Recognition of a Tox-MPTase4 domain by a nanobody

The target was a Tox-MPTase4 domain-containing protein from Flavobacteriaceae, and the binder a 118-residue nanobody, numbered sequentially along its chain. All structures and outcomes described here were computed predictions, untested by experiment.

Target sequence: MIKNSTELIAFHEMSHVKHFEEVGEVVYKNLKDLDKEMYVWKQILNNRSKWTKVELNDALKSINRLRVKKYDLEPIKIK

Starting design: QVQLQESGGGLVQAGGSLRLSCAASGYPISELIFGWYRQAPGKEREFVAAIFDPDNIEYADSVKGRFTISRDNAKNTVYLQMNSLKPEDTAVYYCAALRRGEWFALYWGQGTQVTVSS

Predicted complex (target, then binder):
């Protein structure tokens, strides 16, 4: 859904802003990209009632691509 | 859940020293990123110091050379040694811990008051 994807993209970027504001520039700049994306994933999951199943699965695929391809981690599974 | 408890605050004269402690429970501190923040009345919370994983340590410019952050994994405790204290260091000091990975979470202590008299 293009409209749903747009809202998720905006929420994703605002979650990064929220993270930066919470921990400040020094801590934020010293985090790995995975740490920053995991924060966003937790925000998405904590607000899961806002998202369709398709949107949530897209976000899950996105974080798992980073986890698996770059960090050799097991993918996250949700119920 | 990680729980954080600050201690060691109090009243001290300018030029004095204090050692703050942040005791963690529920998770090994060796796997957490730790930070100290402070908030003076009427001001926004500001960064003081942090220990990252691995051995990367950062300080705010205003405290470099005076404050030292350290950890004791056996006691599951992080410290902030504050030397050459100034009245402008007066604030509530908070420790914060960041748990990484699938169980990602940011935890805050309740704060400990540091008051530096001139």
């Amino acid at each position: 859904m293009i409209k749903n994807s747009t809202e998720l993209i905006a929420f994703h970027e605002m979650s990064h802003v929220k993270h930066f504001e919470e921990v400040g520039e020094v801590v934020y700049k010293n985090l790995k990209d995975l740490d920053k994306e995991m924060y966003v994933w937790k925000q998405i999951l904590n607000n899961r009632s806002k998202w369709t199943k398709v949107e949530l699965n897209d976000a899950l695929k996105s974080i798992n691509r980073l986890r698996v391809k770059k960090y050799d981690l097991e993918p996250i599974k949700i119920k | 859940q990680v729980q954080l408890q600050e201690s060691g605050g109090g009243l001290v004269q300018a030029g004095g020293s204090l050692r703050l402690s942040c005791a963690a429970s529920g998770y090994p501190i060796s796997e957490l990123i730790f930070g100290w923040y402070r908030q003076a009345p009427g001001k926004e919370r500001e960064f003081v110091a942090a220990i990252f994983d691995p051995d990367n340590i950062e300080y705010a410019d205003s405290v470099k050379g005076r404050f030292t952050i350290s950890r004791d994994n056996a006691k599951n405790t992080v410290y902030l040694q504050m030397n050459s204290l100034k009245p402008e260091d007066t604030a509530v000091y908070y420790c914060a811990a960041l748990r990484r990975g699938e169980w990602f979470a940011l935890y805050w202590g309740q704060g400990t008051q540091v008051t530096v008299s001139s």

The starting design lay against a largely helical surface. Its framework residues Y37 and R45 hydrogen-bonded to the backbone of target V23 and E22, respectively. Framework F47, with F52 and E58 of CDR2, covered target V26 and V27, while binder N56 hydrogen-bonded to target N30. In CDR3, R100 formed a salt bridge with target D35, F104 rested against target D35, M38, Y39 and K42, and L106 against target E22 and V23.

Trial 1. Once F104->Y was introduced in CDR3, the predicted interaction strengthened. The tyrosine kept the packing against target D35 and Y39, gave up M38, and hydrogen-bonded to H19 and, through its backbone, K42. Binder E102 also gained a salt bridge with target R67. The hydroxyl probably supplied a polar anchor while preserving the aromatic surface. This variant became the baseline.

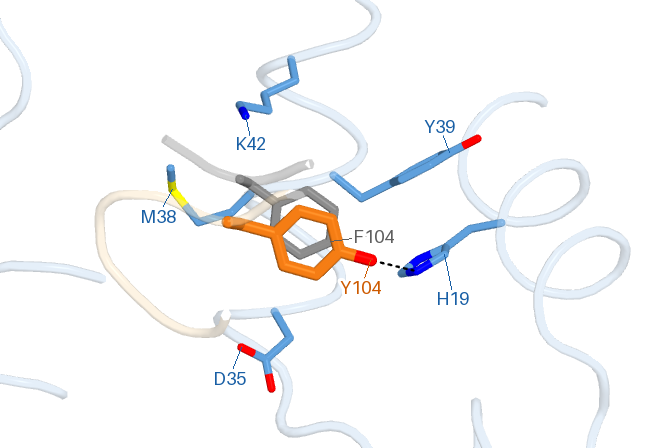
F104->Y beside target H19, D35, M38, Y39 and K42, with the old side chain gray, the new one orange and target residues blue. The close-ups each come from a single predicted structure, whose polar contacts are dashed; the discussion ignores those that don't recur across predictions.

Trial 2. The Y104->H variant was predicted to be far less able to bind. The tyrosine had engaged target H19, D35, Y39 and K42, but histidine yielded no reliable pose. Since phenylalanine had also served here, the site seemed to prefer a larger, less polar ring. Y104 stayed.

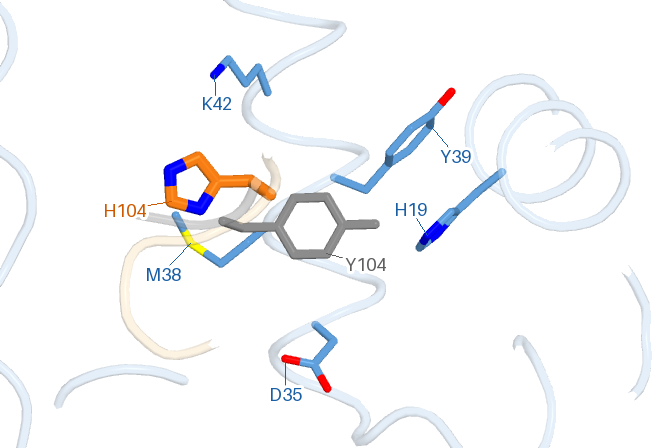
Y104->H with target H19, D35, M38, Y39 and K42.

Trial 3. With G101->S in CDR3, modelled binding fell far below the baseline. Glycine had grazed target L34, D35 and M38. Serine held no lasting contact, and the salt bridge from binder E102 to target R67 disappeared, although binder W103 reached target I76. Even a small side chain may have crowded or reshaped the loop, and glycine was retained.

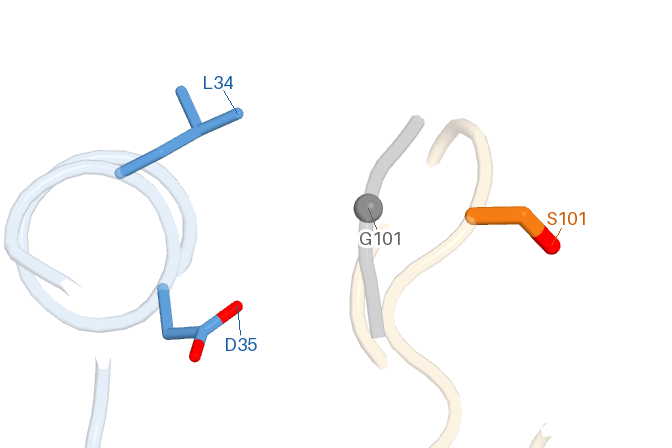
G101->S near target L34 and D35.

Trial 4. With E58->Y in CDR2, the binder likely ranked below the baseline. Like glutamate, tyrosine lay against target V26, and it added packing and a hydrogen bond to N30. Binder N56 lost its own bond to N30, however, so the ring may merely have displaced an existing partner. E58 was kept.

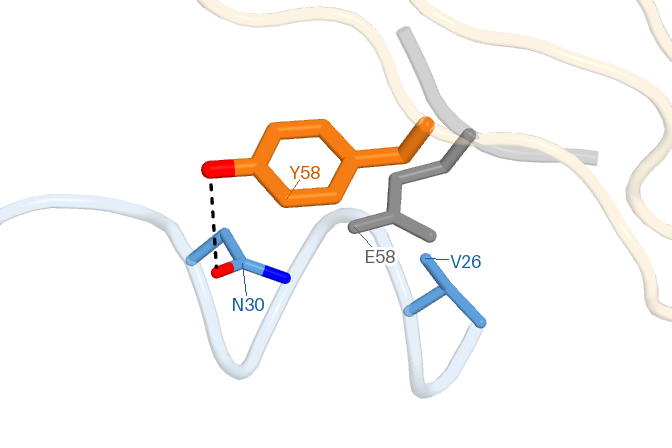
E58->Y with target V26 and N30.

Trial 5. Once L106->S was introduced in CDR3, the computed interaction grew stronger. Leucine had packed against target E22, which serine only brushed. Binder R100 gained a hydrogen bond to target N30 as N56 lost one, and binder Y104 reached target L31. A small polar residue may have suited the acidic neighbor and let the loop resettle. This became the baseline.

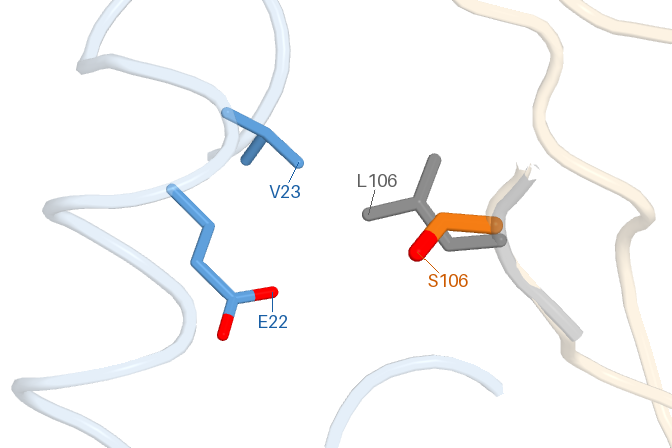
L106->S beside target E22 and V23.

Trial 6. Combining F52->Y and E58->G in CDR2 with G101->S was predicted to leave the binder much less able to bind. In the baseline, F52 covered target V26, V27 and N30, E58 touched V26, and the G101 backbone hydrogen-bonded to D35. The variant had no dependable pose and was dropped. G101->S had been costly alone, so the CDR2 substitutions could not be judged.

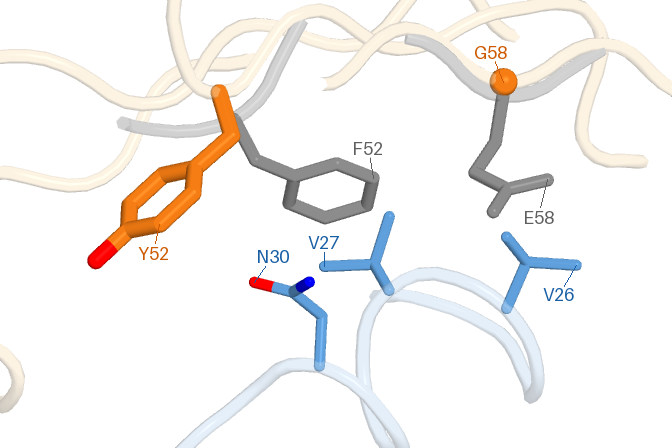
F52->Y and E58->G with target V26, V27 and N30, the variant overlaid on the earlier design's pose.

Trial 7. The I57->P variant, altered in CDR2, underperformed the baseline in predicted binding. Neither residue touched the target consistently, and binder R100 even gained packing on target D35, so the contacts did not explain the decline. Proline may have strained the local backbone. Isoleucine remained.

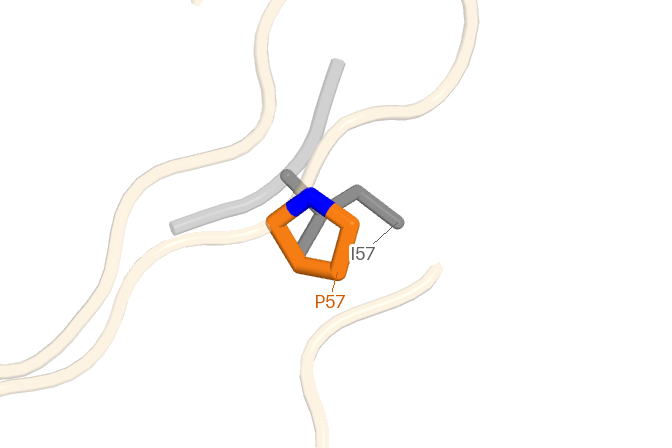
I57->P, with no target residue near enough to be drawn.

Trial 8. With F52->S, E58->L and G101->N, the binder likely ranked far below the baseline. No credible pose emerged to replace the contacts with target V26, V27, N30 and D35. Removing the ring and filling the glycine position were both plausible causes, but could not be separated. None of the three was kept.

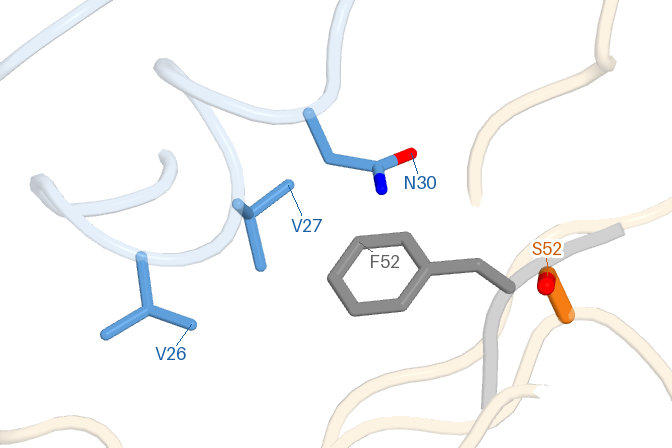
F52->S with target V26, V27 and N30, the variant superposed on the earlier design's pose.

Trial 9. Once I33->V in CDR1, F52->I and E102->A were introduced, the predicted interaction weakened. Binder position 33 lost its faint touch on target N30 and L31, and I52 retained N30 but neither valine. A102 still packed on target L73, with a backbone hydrogen bond to R67 replacing the salt bridge. The bond to N30 passed from binder R100 back to N56. Lost packing and charge pairing may both have mattered, and the baseline stood.

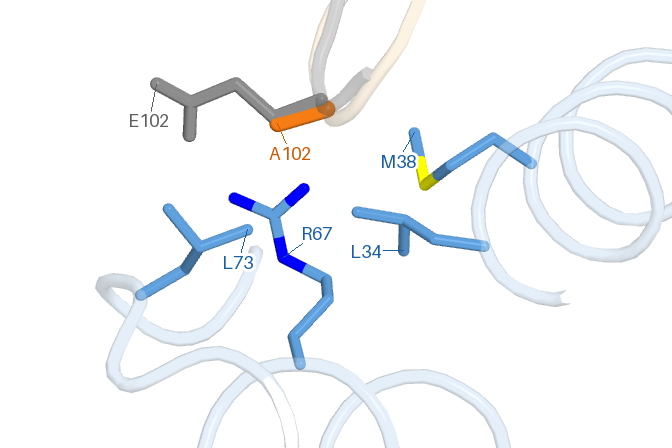
E102->A among target L34, M38, R67 and L73.

Trial 10. The variant carrying I33->F, F52->I and G101->K was expected to bind far less well. It could not be placed reliably on the target and was set aside. I52 had allowed a pose in the previous trial, which cast suspicion on added bulk at position 33, near target N30 and L31, or at 101, beside D35.

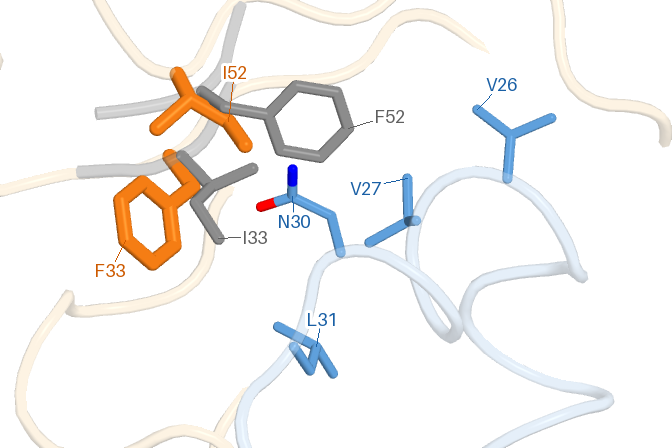
F52->I and I33->F with target V26, V27, N30 and L31, the variant laid over the earlier design's pose.

Trial 11. With A105->Y in CDR3, computed binding fell well short of the baseline. Tyrosine packed against target K42, which alanine had only grazed, but binder R100 lost its hydrogen bond to target N30 and Y104 its contact with L31. The large ring apparently gained one contact by shifting its neighbors. Alanine stayed.

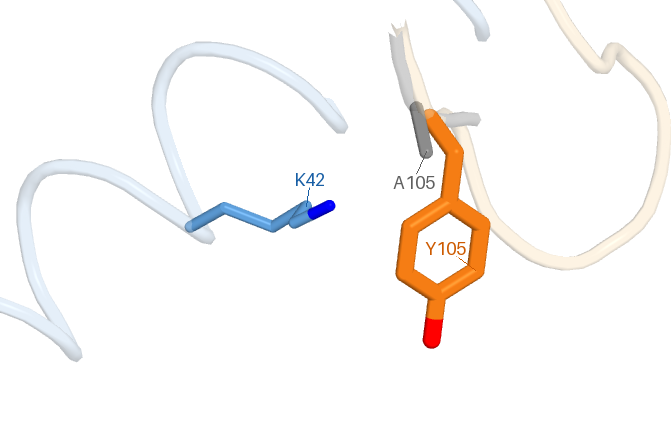
A105->Y next to target K42.

Trial 12. With I33->T, F52->R and R100->L, the binder likely ranked far beneath the baseline, and no trustworthy pose was found. The substitutions put a charge where F52 had covered target V26 and V27, and removed the arginine that bonded to N30 and D35. Their separate effects were unresolved, and all were discarded.

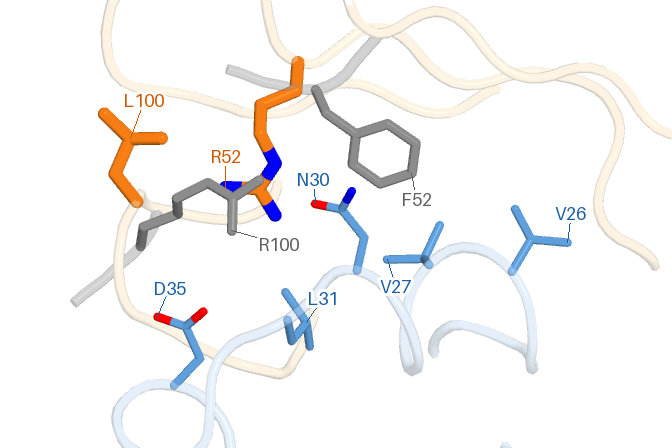
F52->R and R100->L with target V26, V27, N30, L31 and D35, the variant overlaid on the earlier design's pose.

Trial 13. Once R100->G was introduced, the modelled interaction weakened sharply. The hydrogen bond to target N30 and salt bridge to D35 gave way to a glancing contact with D35, and binder Y104 left target L31. Having no side chain here probably left D35 uncovered, and two consecutive glycines may have loosened the loop. The baseline was unchanged.

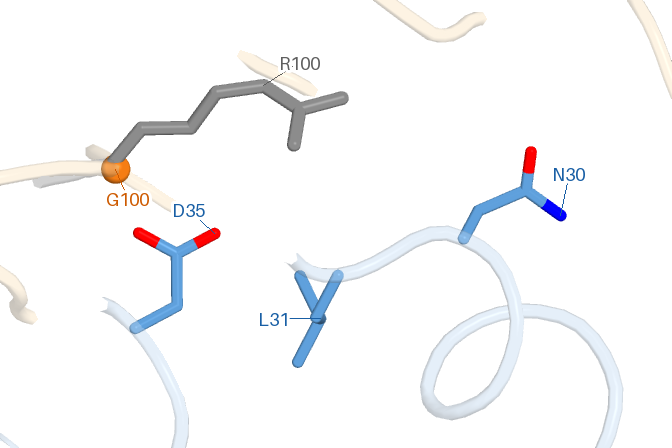
R100->G near target N30, L31 and D35.

Trial 14. The G101->I variant was predicted to be much less able to bind. Glycine had brought its backbone close enough to hydrogen-bond to target D35, whereas isoleucine gave no reliable pose. Together with the serine result, this suggested there was no room for a side chain. G101 remained.

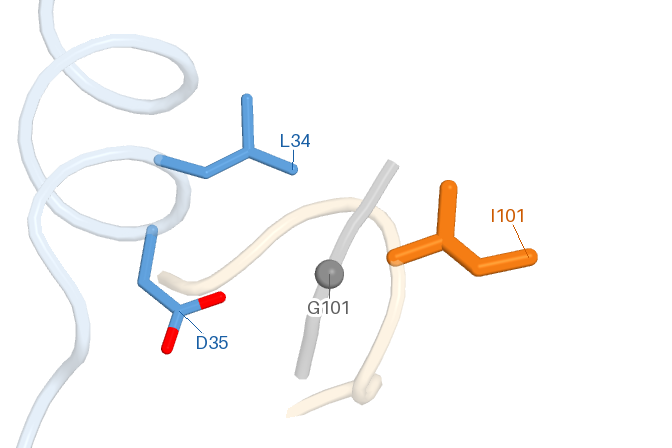
G101->I beside target L34 and D35.

Trial 15. With A50->V and F52->S in CDR2 and E102->L in CDR3, predicted binding trailed the baseline by a wide margin, with no convincing pose. The variant added bulk near target V27, removed the ring covering it, and eliminated the charge paired with R67. Any of these could have contributed, and none was carried forward.

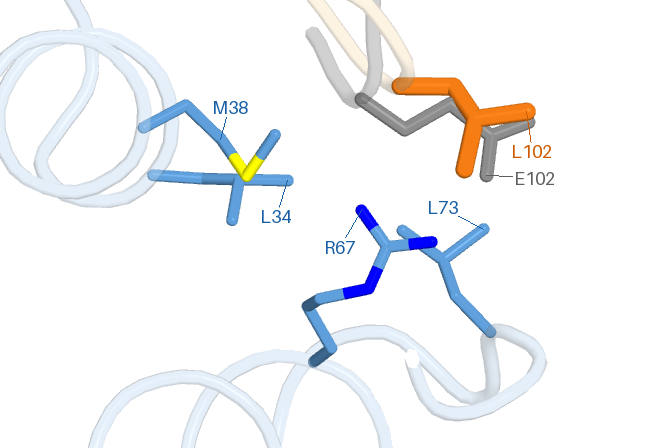
E102->L among target L34, M38, R67 and L73.

Trial 16. With F34->M in CDR1 and R100->T and W103->F in CDR3, the binder likely ranked above the baseline. Binder position 34 made no steady contact before or after. T100 packed on target D35 in place of arginine's polar bonds, and F103 brushed M38 and R67, where tryptophan had held no contact. Binder E102 added a backbone hydrogen bond to R67, and Y104 exchanged L31 for M38. The loop may have seated better, though no single substitution could be credited. All three entered the baseline.

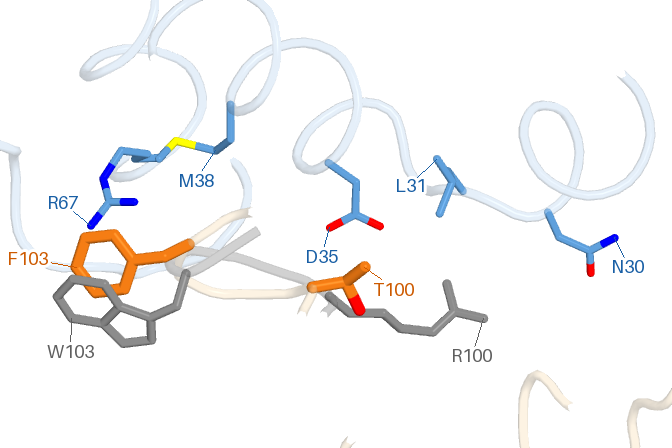
R100->T and W103->F with target N30, L31, D35, M38 and R67.

Trial 17. Once F52->A was introduced, the predicted interaction became far weaker. The packing on target V27 and N30 vanished, as did the E102 backbone bond to R67 and the Y104 contact with M38. The CDR2 ring thus appeared to steady CDR3 as well, and it was retained.

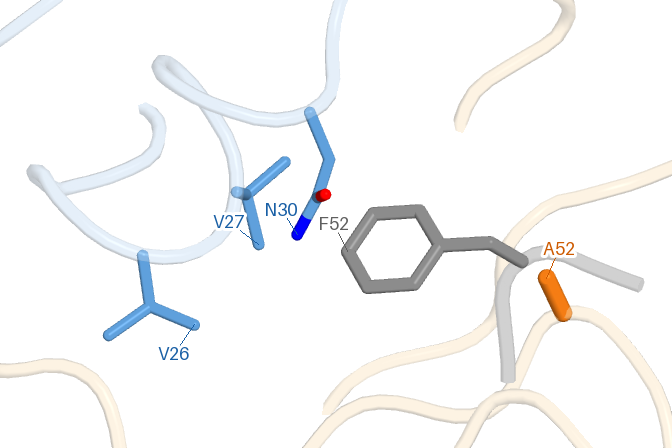
F52->A with target V26, V27 and N30.

The best design came from trial 16 and carried F34->M, R100->T, W103->F, F104->Y and L106->S. It was predicted to bind far better than the starting design, with a confidently modelled interface.

Final design: QVQLQESGGGLVQAGGSLRLSCAASGYPISELIMGWYRQAPGKEREFVAAIFDPDNIEYADSVKGRFTISRDNAKNTVYLQMNSLKPEDTAVYYCAALRTGEFYASYWGQGTQVTVSS

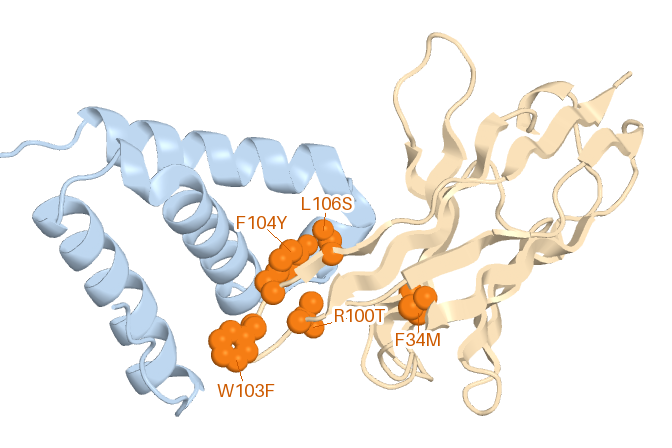
The final complex, with the target pale blue, the binder pale orange and side chains differing from the start as orange spheres.

The predictions favored a binder that covered the hydrophobic patch at target V23, V26 and V27 with the aromatic residues Y37, F47 and F52, while Y37 and R45 bonded to the target backbone. These framework positions were never varied, but every variant lacking F52 fared worse. In CDR3, the predictions favored tyrosine at 104 against target H19, D35, M38 and Y39, glycine at 101 for a close approach to D35, and small residues at 105 and 106. Glutamate at 102 complemented target R67, although it was never changed alone. Position 100 seemed to need a side chain against D35, but not necessarily a positive charge. The changes to avoid were a side chain at 101, loss of the ring at 52, glycine at 100, histidine at 104, proline at 57, and tyrosine at 58 or 105, where new contacts came at the expense of existing ones.